# An antibody Fv against 5-carboxymethyl-2-hydroxymuconate isomerase

The surface our antibody covers is made mostly of loops: one carrying a glutamate, one presenting an arginine between a proline and an alanine, and a stretch near the C-terminus. They belong to our target, 5-carboxymethyl-2-hydroxymuconate isomerase from Alphaproteobacteria.

Here is the target: MPNVKLYIDDSRYAEARPRISALLPGLRDMLCARLEVDRAACQLAVLPVLALPDQPGINAELHVLPRASRSRDRLEAVAAELRTLLAQDSGLTVAVRIVTLDAATYVALK

And here is the starting design: VH: QVQLVQSGAEVKKPGASVKVSCKAFGYNFTKYGIHWVRQAPGQGLEWVGWIKASSGSTNYAQKFQGRVTMTRDTSISTAYMELSRLRSDDTAVYYCARDLEEQDALAIWGQGTMVTVSS VL: DIQMTQSPSSVSASVGDRVTIACRASESINSALNWYQQRPGKAPQLLIYAASRLASGVPSRFSGSGSGTDFTLTINSLQPEDFATYYCQQYKSLPLTFGGGTKLEIK

Structure prediction before any mutation:
Amino acid sequence: MPNVKLYIDDSRYAEARPRISALLPGLRDMLCARLEVDRAACQLAVLPVLALPDQPGINAELHVLPRASRSRDRLEAVAAELRTLLAQDSGLTVAVRIVTLDAATYVALK
Amino acid sequence: QVQLVQSGAEVKKPGASVKVSCKAFGYNFTKYGIHWVRQAPGQGLEWVGWIKASSGSTNYAQKFQGRVTMTRDTSISTAYMELSRLRSDDTAVYYCARDLEEQDALAIWGQGTMVTVSS
Amino acid sequence: DIQMTQSPSSVSASVGDRVTIACRASESINSALNWYQQRPGKAPQLLIYAASRLASGVPSRFSGSGSGTDFTLTINSLQPEDFATYYCQQYKSLPLTFGGGTKLEIK
Repeated sequence: MPNVKLYIDDSRYAEARPRISALLPGLRDMLCARLEVDRAACQLAVLPVLALPDQPGINAELHVLPRASRSRDRLEAVAAELRTLLAQDSGLTVAVRIVTLDAATYVALK
Repeated sequence: QVQLVQSGAEVKKPGASVKVSCKAFGYNFTKYGIHWVRQAPGQGLEWVGWIKASSGSTNYAQKFQGRVTMTRDTSISTAYMELSRLRSDDTAVYYCARDLEEQDALAIWGQGTMVTVSS
Repeated sequence: DIQMTQSPSSVSASVGDRVTIACRASESINSALNWYQQRPGKAPQLLIYAASRLASGVPSRFSGSGSGTDFTLTINSLQPEDFATYYCQQYKSLPLTFGGGTKLEIK
């Protein structure tokens, strides 16, 4: 399942919040479609953080489990689409990082 | 009880089509994918393709691209695999199998459907 | 496509023996490997997923290990019901591919 955290520079958060909040349902739908999961499996959170002024305004972090359909090319395409949607909506620079977890050691209780 | 129940054996001539059904019981059908795997007599296992029950999105092995169509009807919790332009080397048992949530591990298997293609 | 090679193709063993079955991938698949058991005339059953995790209801005498290209299924203290054909299967990339199988026969 994708576990998604969007870290937003705190100094830019109030300005970006209304647009990002409105975008979240669409981001979830896109991620569910691209990663082939149900809505309940896609967890999104937006977190304001203290950041350096020369860093991206949004740092998006995705943790995913491995599946055959989640090739490197597919994950690169997802990262690019997410980066574009966040940057267009917020006007901030965006970095995206996707990490594939080890299914053998991963534990989640829901 | 979680299970997959497939339609009965089929005998077909070369050039015909076959449509195998796979009805799911005892779980939320739309939560998982359904894979199709075949086994020719005395041979190993060969993946045909996959369908995500919720969206209907599919992936087919290249050798079946253009000849196989996978569909589902969520109202009756049933998946289908249709294979067209049959030839004798399509003779096999065709299994449907449900994956694990978010993994391509085939945890629940149907009983198999023998498809025989003979002239 | 990622090719999966199993060895040996068959093995004879006695009840109580320890048996290992090898599976090799043509390229690294990390830990994206499953093991299945197929008894004669039956559908396959999932034994192990993610290289080492036992599927629900599978006895602890079964274990899986390995990562990258080389994987092993181990059966400790064989039981009569363990005489079957065993398949590995990768899920690193599409298409999903299976090994050729290892038939475990009673000695």

Every structure you will meet, and every gain, loss or tie, comes from computation rather than measurement. Numbering is sequential along each chain. Antibody residues are marked VH or VL, and the rest are the target's.

At the outset, VH Asp99 and VH Asp104 form salt bridges with Arg67, while VH Trp50 rests against Glu36. The light chain covers Ala68, Ala103 and their neighbours. We compare each variant with the best so far, the working design.

## VL Arg53 to Leu

We begin in CDR-L2 with VL Arg53 to Leu, which ranks about the same and is not kept. Arginine hydrogen-bonds to the backbone of Ala103 and Tyr106 and lies against Ala104. Leucine only grazes the alanines, so those bonds seem dispensable here.

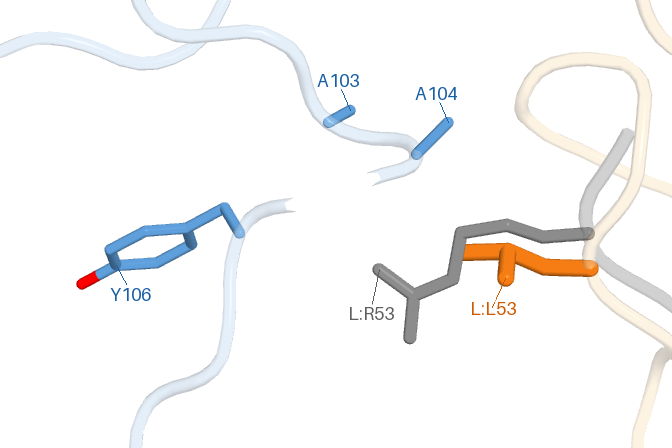
VL Arg53 to Leu, with the old side chain gray, the new one orange, and target Ala103, Ala104 and Tyr106 blue. Only one of the repeated predictions is pictured each time, with dashes for its possible hydrogen bonds; a bond that most other predictions lack is treated as absent in the text.

## VL Ala50 to Phe

Nearby, VL Ala50 to Phe is predicted to bind worse. The alanine fits against Ala103 and Ala104, whereas the variant cannot be placed reliably. There may be too little room for a ring.

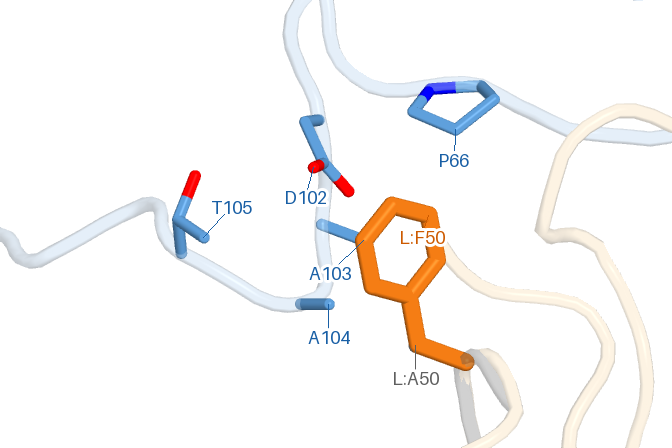
VL Ala50 to Phe, laid onto the earlier pose beside target Pro66, Ala103 and Ala104.

## VL Tyr91 to Trp

In CDR-L3, VL Tyr91 to Trp ranks better and gives us a new working design. Tyrosine makes a main-chain hydrogen bond with Ala68; tryptophan instead lies against Pro66 and Ala103. Its broader ring probably covers this nonpolar patch more fully.

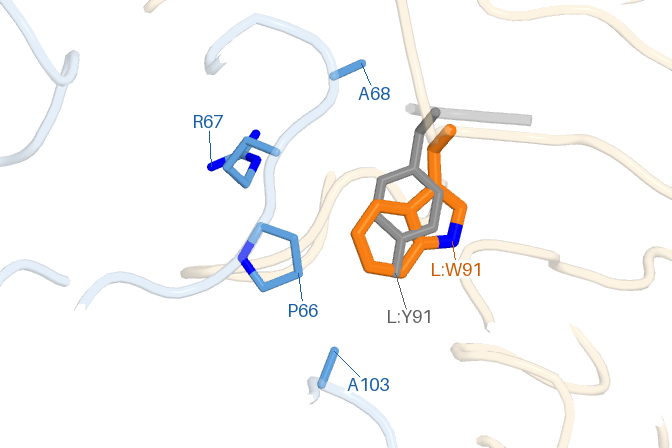
VL Tyr91 to Trp, with target Pro66, Arg67, Ala68 and Ala103.

## VH Asp104 to Glu

Turning to CDR-H3, VH Asp104 to Glu ranks worse. Both acids form a salt bridge with Arg67 and a hydrogen bond to the Ala68 backbone, and glutamate even adds packing against Ala68. The contacts do not explain the loss.

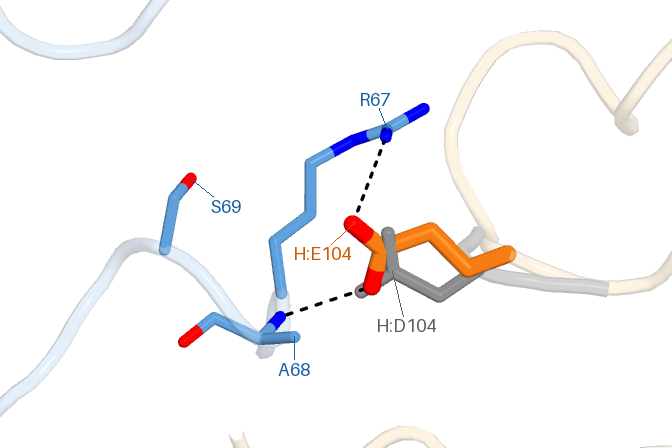
VH Asp104 to Glu, with target Arg67, Ala68 and Ser69.

## VH Ser57 to His and VL Ser93 to Tyr

Pair VH Ser57 to His with VL Ser93 to Tyr, and the variant is predicted to bind worse. In CDR-H2, histidine keeps serine's hydrogen bond to Glu36 and adds packing. In CDR-L3, either residue only brushes Ala68. Neither mutation shows an obvious fault.

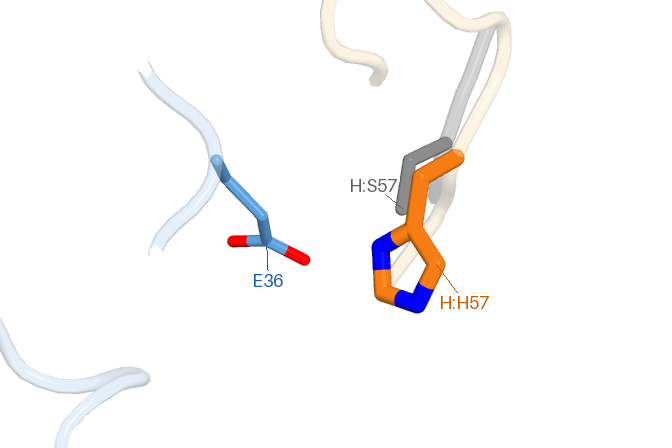
VH Ser57 to His, beside target Glu36.

## VH Lys52 to Ser and VH Gln103 to Ser

VH Lys52 to Ser together with VH Gln103 to Ser ranks better, and we carry both forward. The lysine hardly reaches Glu36, and its replacement makes no lasting contact. The glutamine by now only skims Arg67 and Ala103, whereas serine bonds to Arg67 through its backbone.

Look also at the neighbours. VH Leu100 and VH Glu101 gain backbone hydrogen bonds to Arg67, and VH Glu101 forms a salt bridge with Lys110. Meanwhile VH Ser57 loses its bond to Glu36, and VH Glu102 releases Met1. CDR-H3 seems to settle more favorably around Arg67, though we cannot credit either mutation alone.

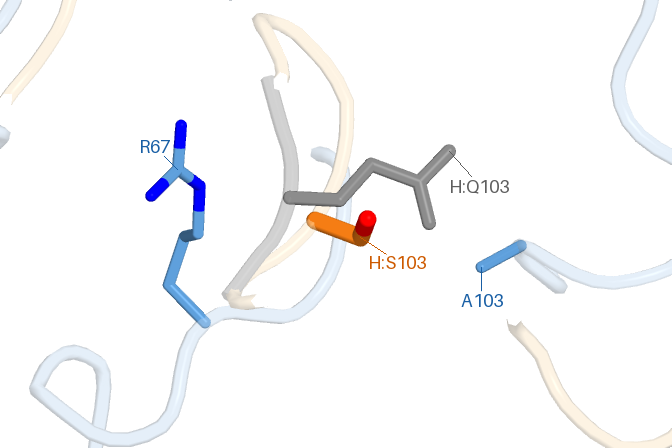
VH Gln103 to Ser, with target Arg67 and Ala103.

## VH Glu101 to Asp and VL Trp91 to Tyr

Combining VH Glu101 to Asp with VL Trp91 to Tyr ranks far worse. The shorter acid loses the Lys110 salt bridge, and both it and VH Leu100 lose their backbone bonds to Arg67. Tyrosine keeps the main-chain bond to Ala68, which tryptophan also makes at this stage, but gives up Pro66 and Ala103. Both mutations plausibly contribute.

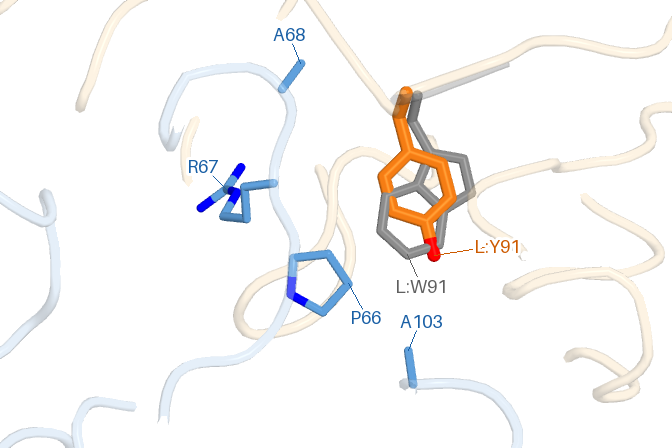
VL Trp91 to Tyr, with target Pro66, Arg67, Ala68 and Ala103.

## VH Ser103 to Ala and VL Arg53 to Lys

With VH Ser103 to Ala and VL Arg53 to Lys, predicted binding is essentially unchanged, so the working design stands. Lysine, also long and positive, reproduces arginine's contacts with Ala103, Ala104 and Tyr106. Alanine loses the backbone bond to Arg67, apparently at little cost.

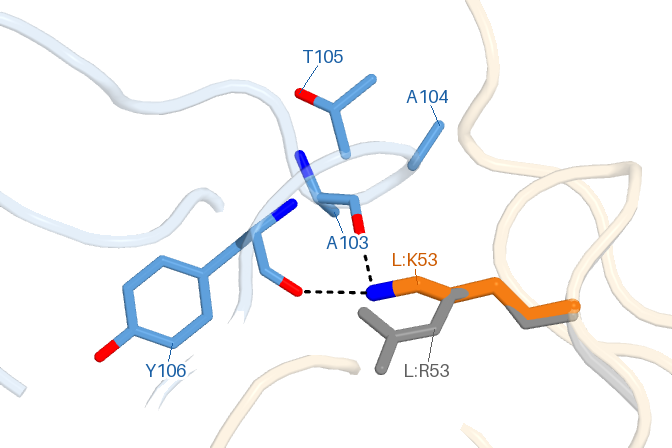
VL Arg53 to Lys, with target Ala103 through Tyr106.

## VL Arg53 to Ser and VL Trp91 to Ile

The variant carrying VL Arg53 to Ser and VL Trp91 to Ile is predicted to bind far worse. Serine drops the bonds to Ala103 and Tyr106, isoleucine retains only a faint touch on Ala68, and VL Ala50 comes away from Ala103. Since leucine is tolerated at VL position 53, the missing ring is the likelier cause, although this pair cannot prove it.

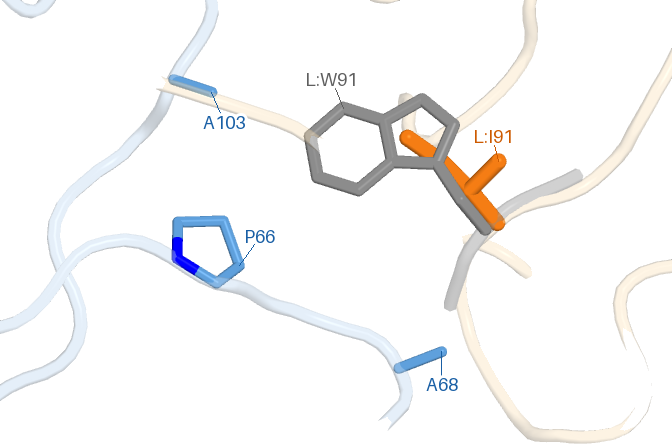
VL Trp91 to Ile, with target Pro66, Ala68 and Ala103.

## VH Asp104 to Tyr

On its own, VH Asp104 to Tyr ranks far worse. Aspartate holds both Arg67 and the Ala68 backbone, while tyrosine yields no trustworthy arrangement of the complex. A bulky, neutral ring presumably cannot stand in for a compact charge.

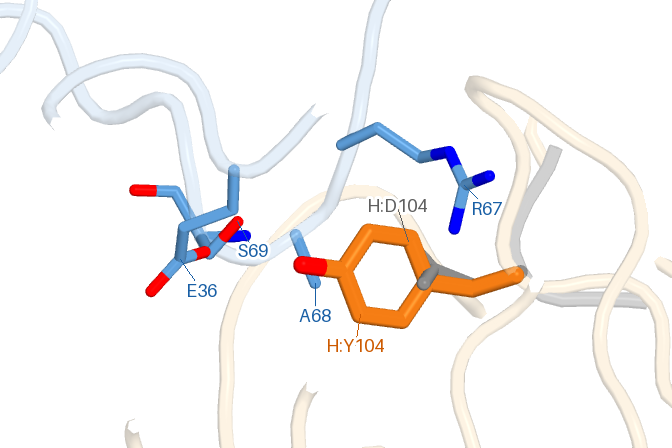
VH Asp104 to Tyr, laid onto the earlier pose near target Glu36, Arg67, Ala68 and Ser69.

## VH Asp104 to Glu and VL Leu96 to Gln

Now take VH Asp104 to Glu with VL Leu96 to Gln: this ranks far worse. The aspartate grips Arg67, and the CDR-L3 leucine just reaches Ala68, but the new contacts are too uncertain to read. Glutamate has already fared worse alone, and a polar neighbour may compound the problem.

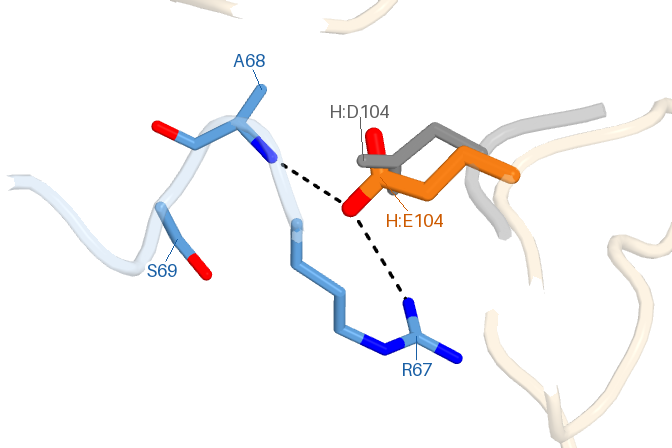
VH Asp104 to Glu, beside target Arg67, Ala68 and Ser69.

## VH Ser54 to Asp and VH Ser103 to Ile

VH Ser54 to Asp plus VH Ser103 to Ile is predicted to bind far worse, and its placement is unresolved. VH Ser54 sits at the edge of Val37 and Asp38, where another acid could be repelled. VH Ser103 bonds to Arg67, where a branched side chain could crowd the loop. Either explanation is tentative.

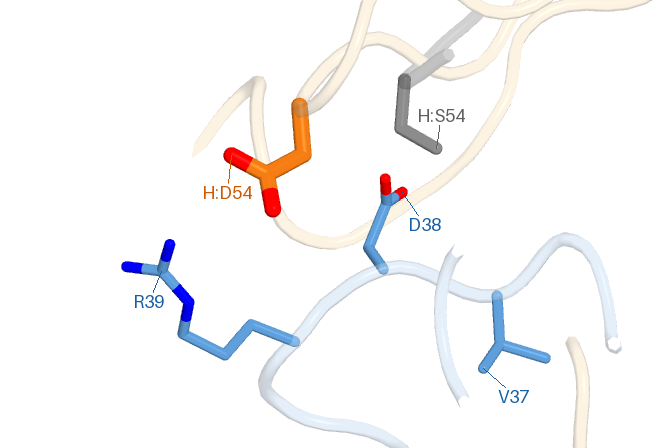
VH Ser54 to Asp, with target Val37, Asp38 and Arg39.

## VH Trp50 to His

In CDR-H2, VH Trp50 to His ranks about level and is not adopted. Histidine largely gives up tryptophan's packing against Glu36, but VH Ser57 now touches and hydrogen-bonds to that glutamate, perhaps compensating.

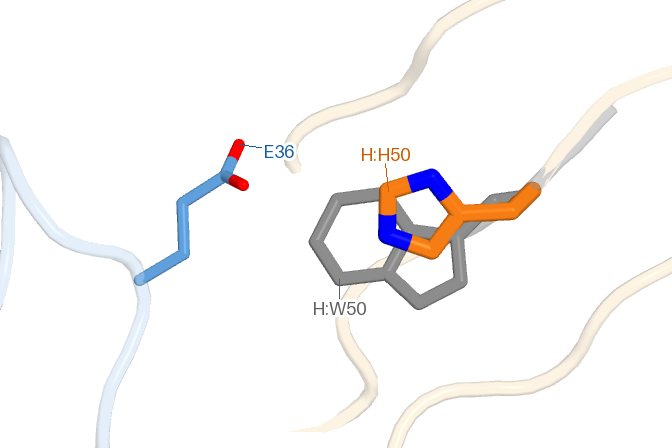
VH Trp50 to His, beside target Glu36.

## VH Gly33 to His and VH Trp50 to Tyr

With VH Gly33 to His and VH Trp50 to Tyr, the antibody is predicted to bind better, and both join the working design. In CDR-H1, histidine leans on Glu36 where glycine makes no stable contact. Tyrosine preserves the aromatic packing and adds a hydrogen bond to Glu36, as suits a hydroxyl facing a carboxylate. VH Ser57 regains its bond there too, although VH Leu100 loses its bond to Arg67. Enclosing Glu36 likely explains the gain, which belongs to the pair.

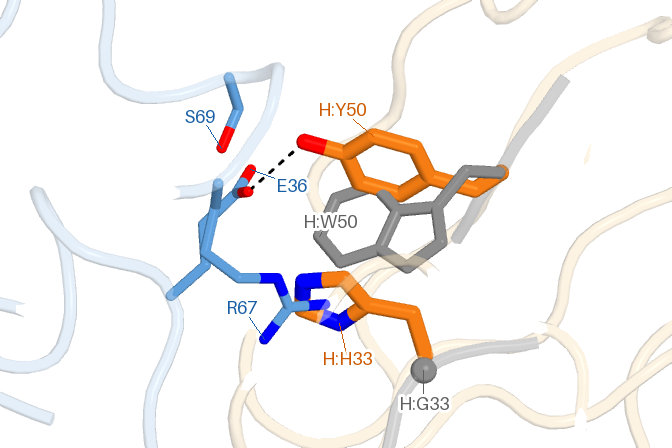
VH Gly33 to His and VH Trp50 to Tyr, with target Glu36, Arg67 and Ser69.

## VH Asp99 to Asn

Back in CDR-H3, VH Asp99 to Asn leaves the ranking about the same, and we keep aspartate. The neutral amide loses the salt bridge to Arg67, and VH Glu101 loses its backbone bond there. VH Asp104 may supply enough countercharge.

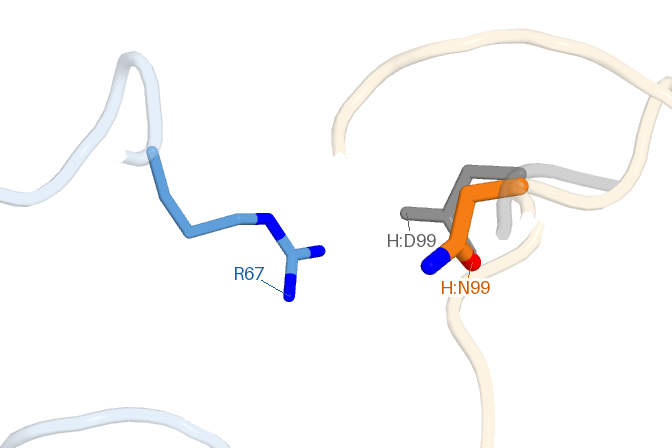
VH Asp99 to Asn, beside target Arg67.

## What this target wants from a binder

The best design overall carries VH Gly33 to His, VH Trp50 to Tyr, VH Lys52 to Ser, VH Gln103 to Ser and VL Tyr91 to Trp. It ranks far better than the start, and its interface is predicted with confidence.

Here is its sequence: VH: QVQLVQSGAEVKKPGASVKVSCKAFGYNFTKYHIHWVRQAPGQGLEWVGYISASSGSTNYAQKFQGRVTMTRDTSISTAYMELSRLRSDDTAVYYCARDLEESDALAIWGQGTMVTVSS VL: DIQMTQSPSSVSASVGDRVTIACRASESINSALNWYQQRPGKAPQLLIYAASRLASGVPSRFSGSGSGTDFTLTINSLQPEDFATYYCQQWKSLPLTFGGGTKLEIK

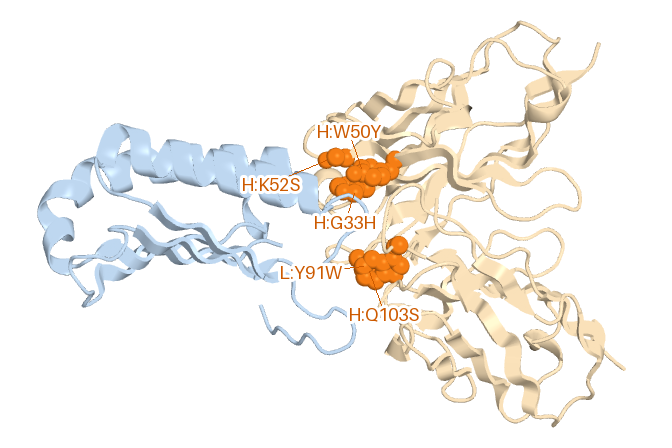
The final complex, with the target pale blue, the antibody pale orange and the mutated side chains as orange spheres.

So what should you take away? The predictions favor a short acid at VH 104 against Arg67 and Ala68, and a broad aromatic ring at VL 91 over Pro66 and Ala103. Around Glu36 they favor rings and hydrogen-bond donors, with VH His33 and VH Tyr50 joining VH Ser57. Paired mutations also suggest small residues at VH 52 and VH 103, and a glutamate at VH 101 long enough to reach Lys110.

The polar contacts of VL Arg53 and VH Asp99 appear negotiable. What the predictions disfavor is bulk at VL 50, a longer or aromatic residue at VH 104, a smaller side chain at VL 91 and, less certainly, an acid facing Asp38.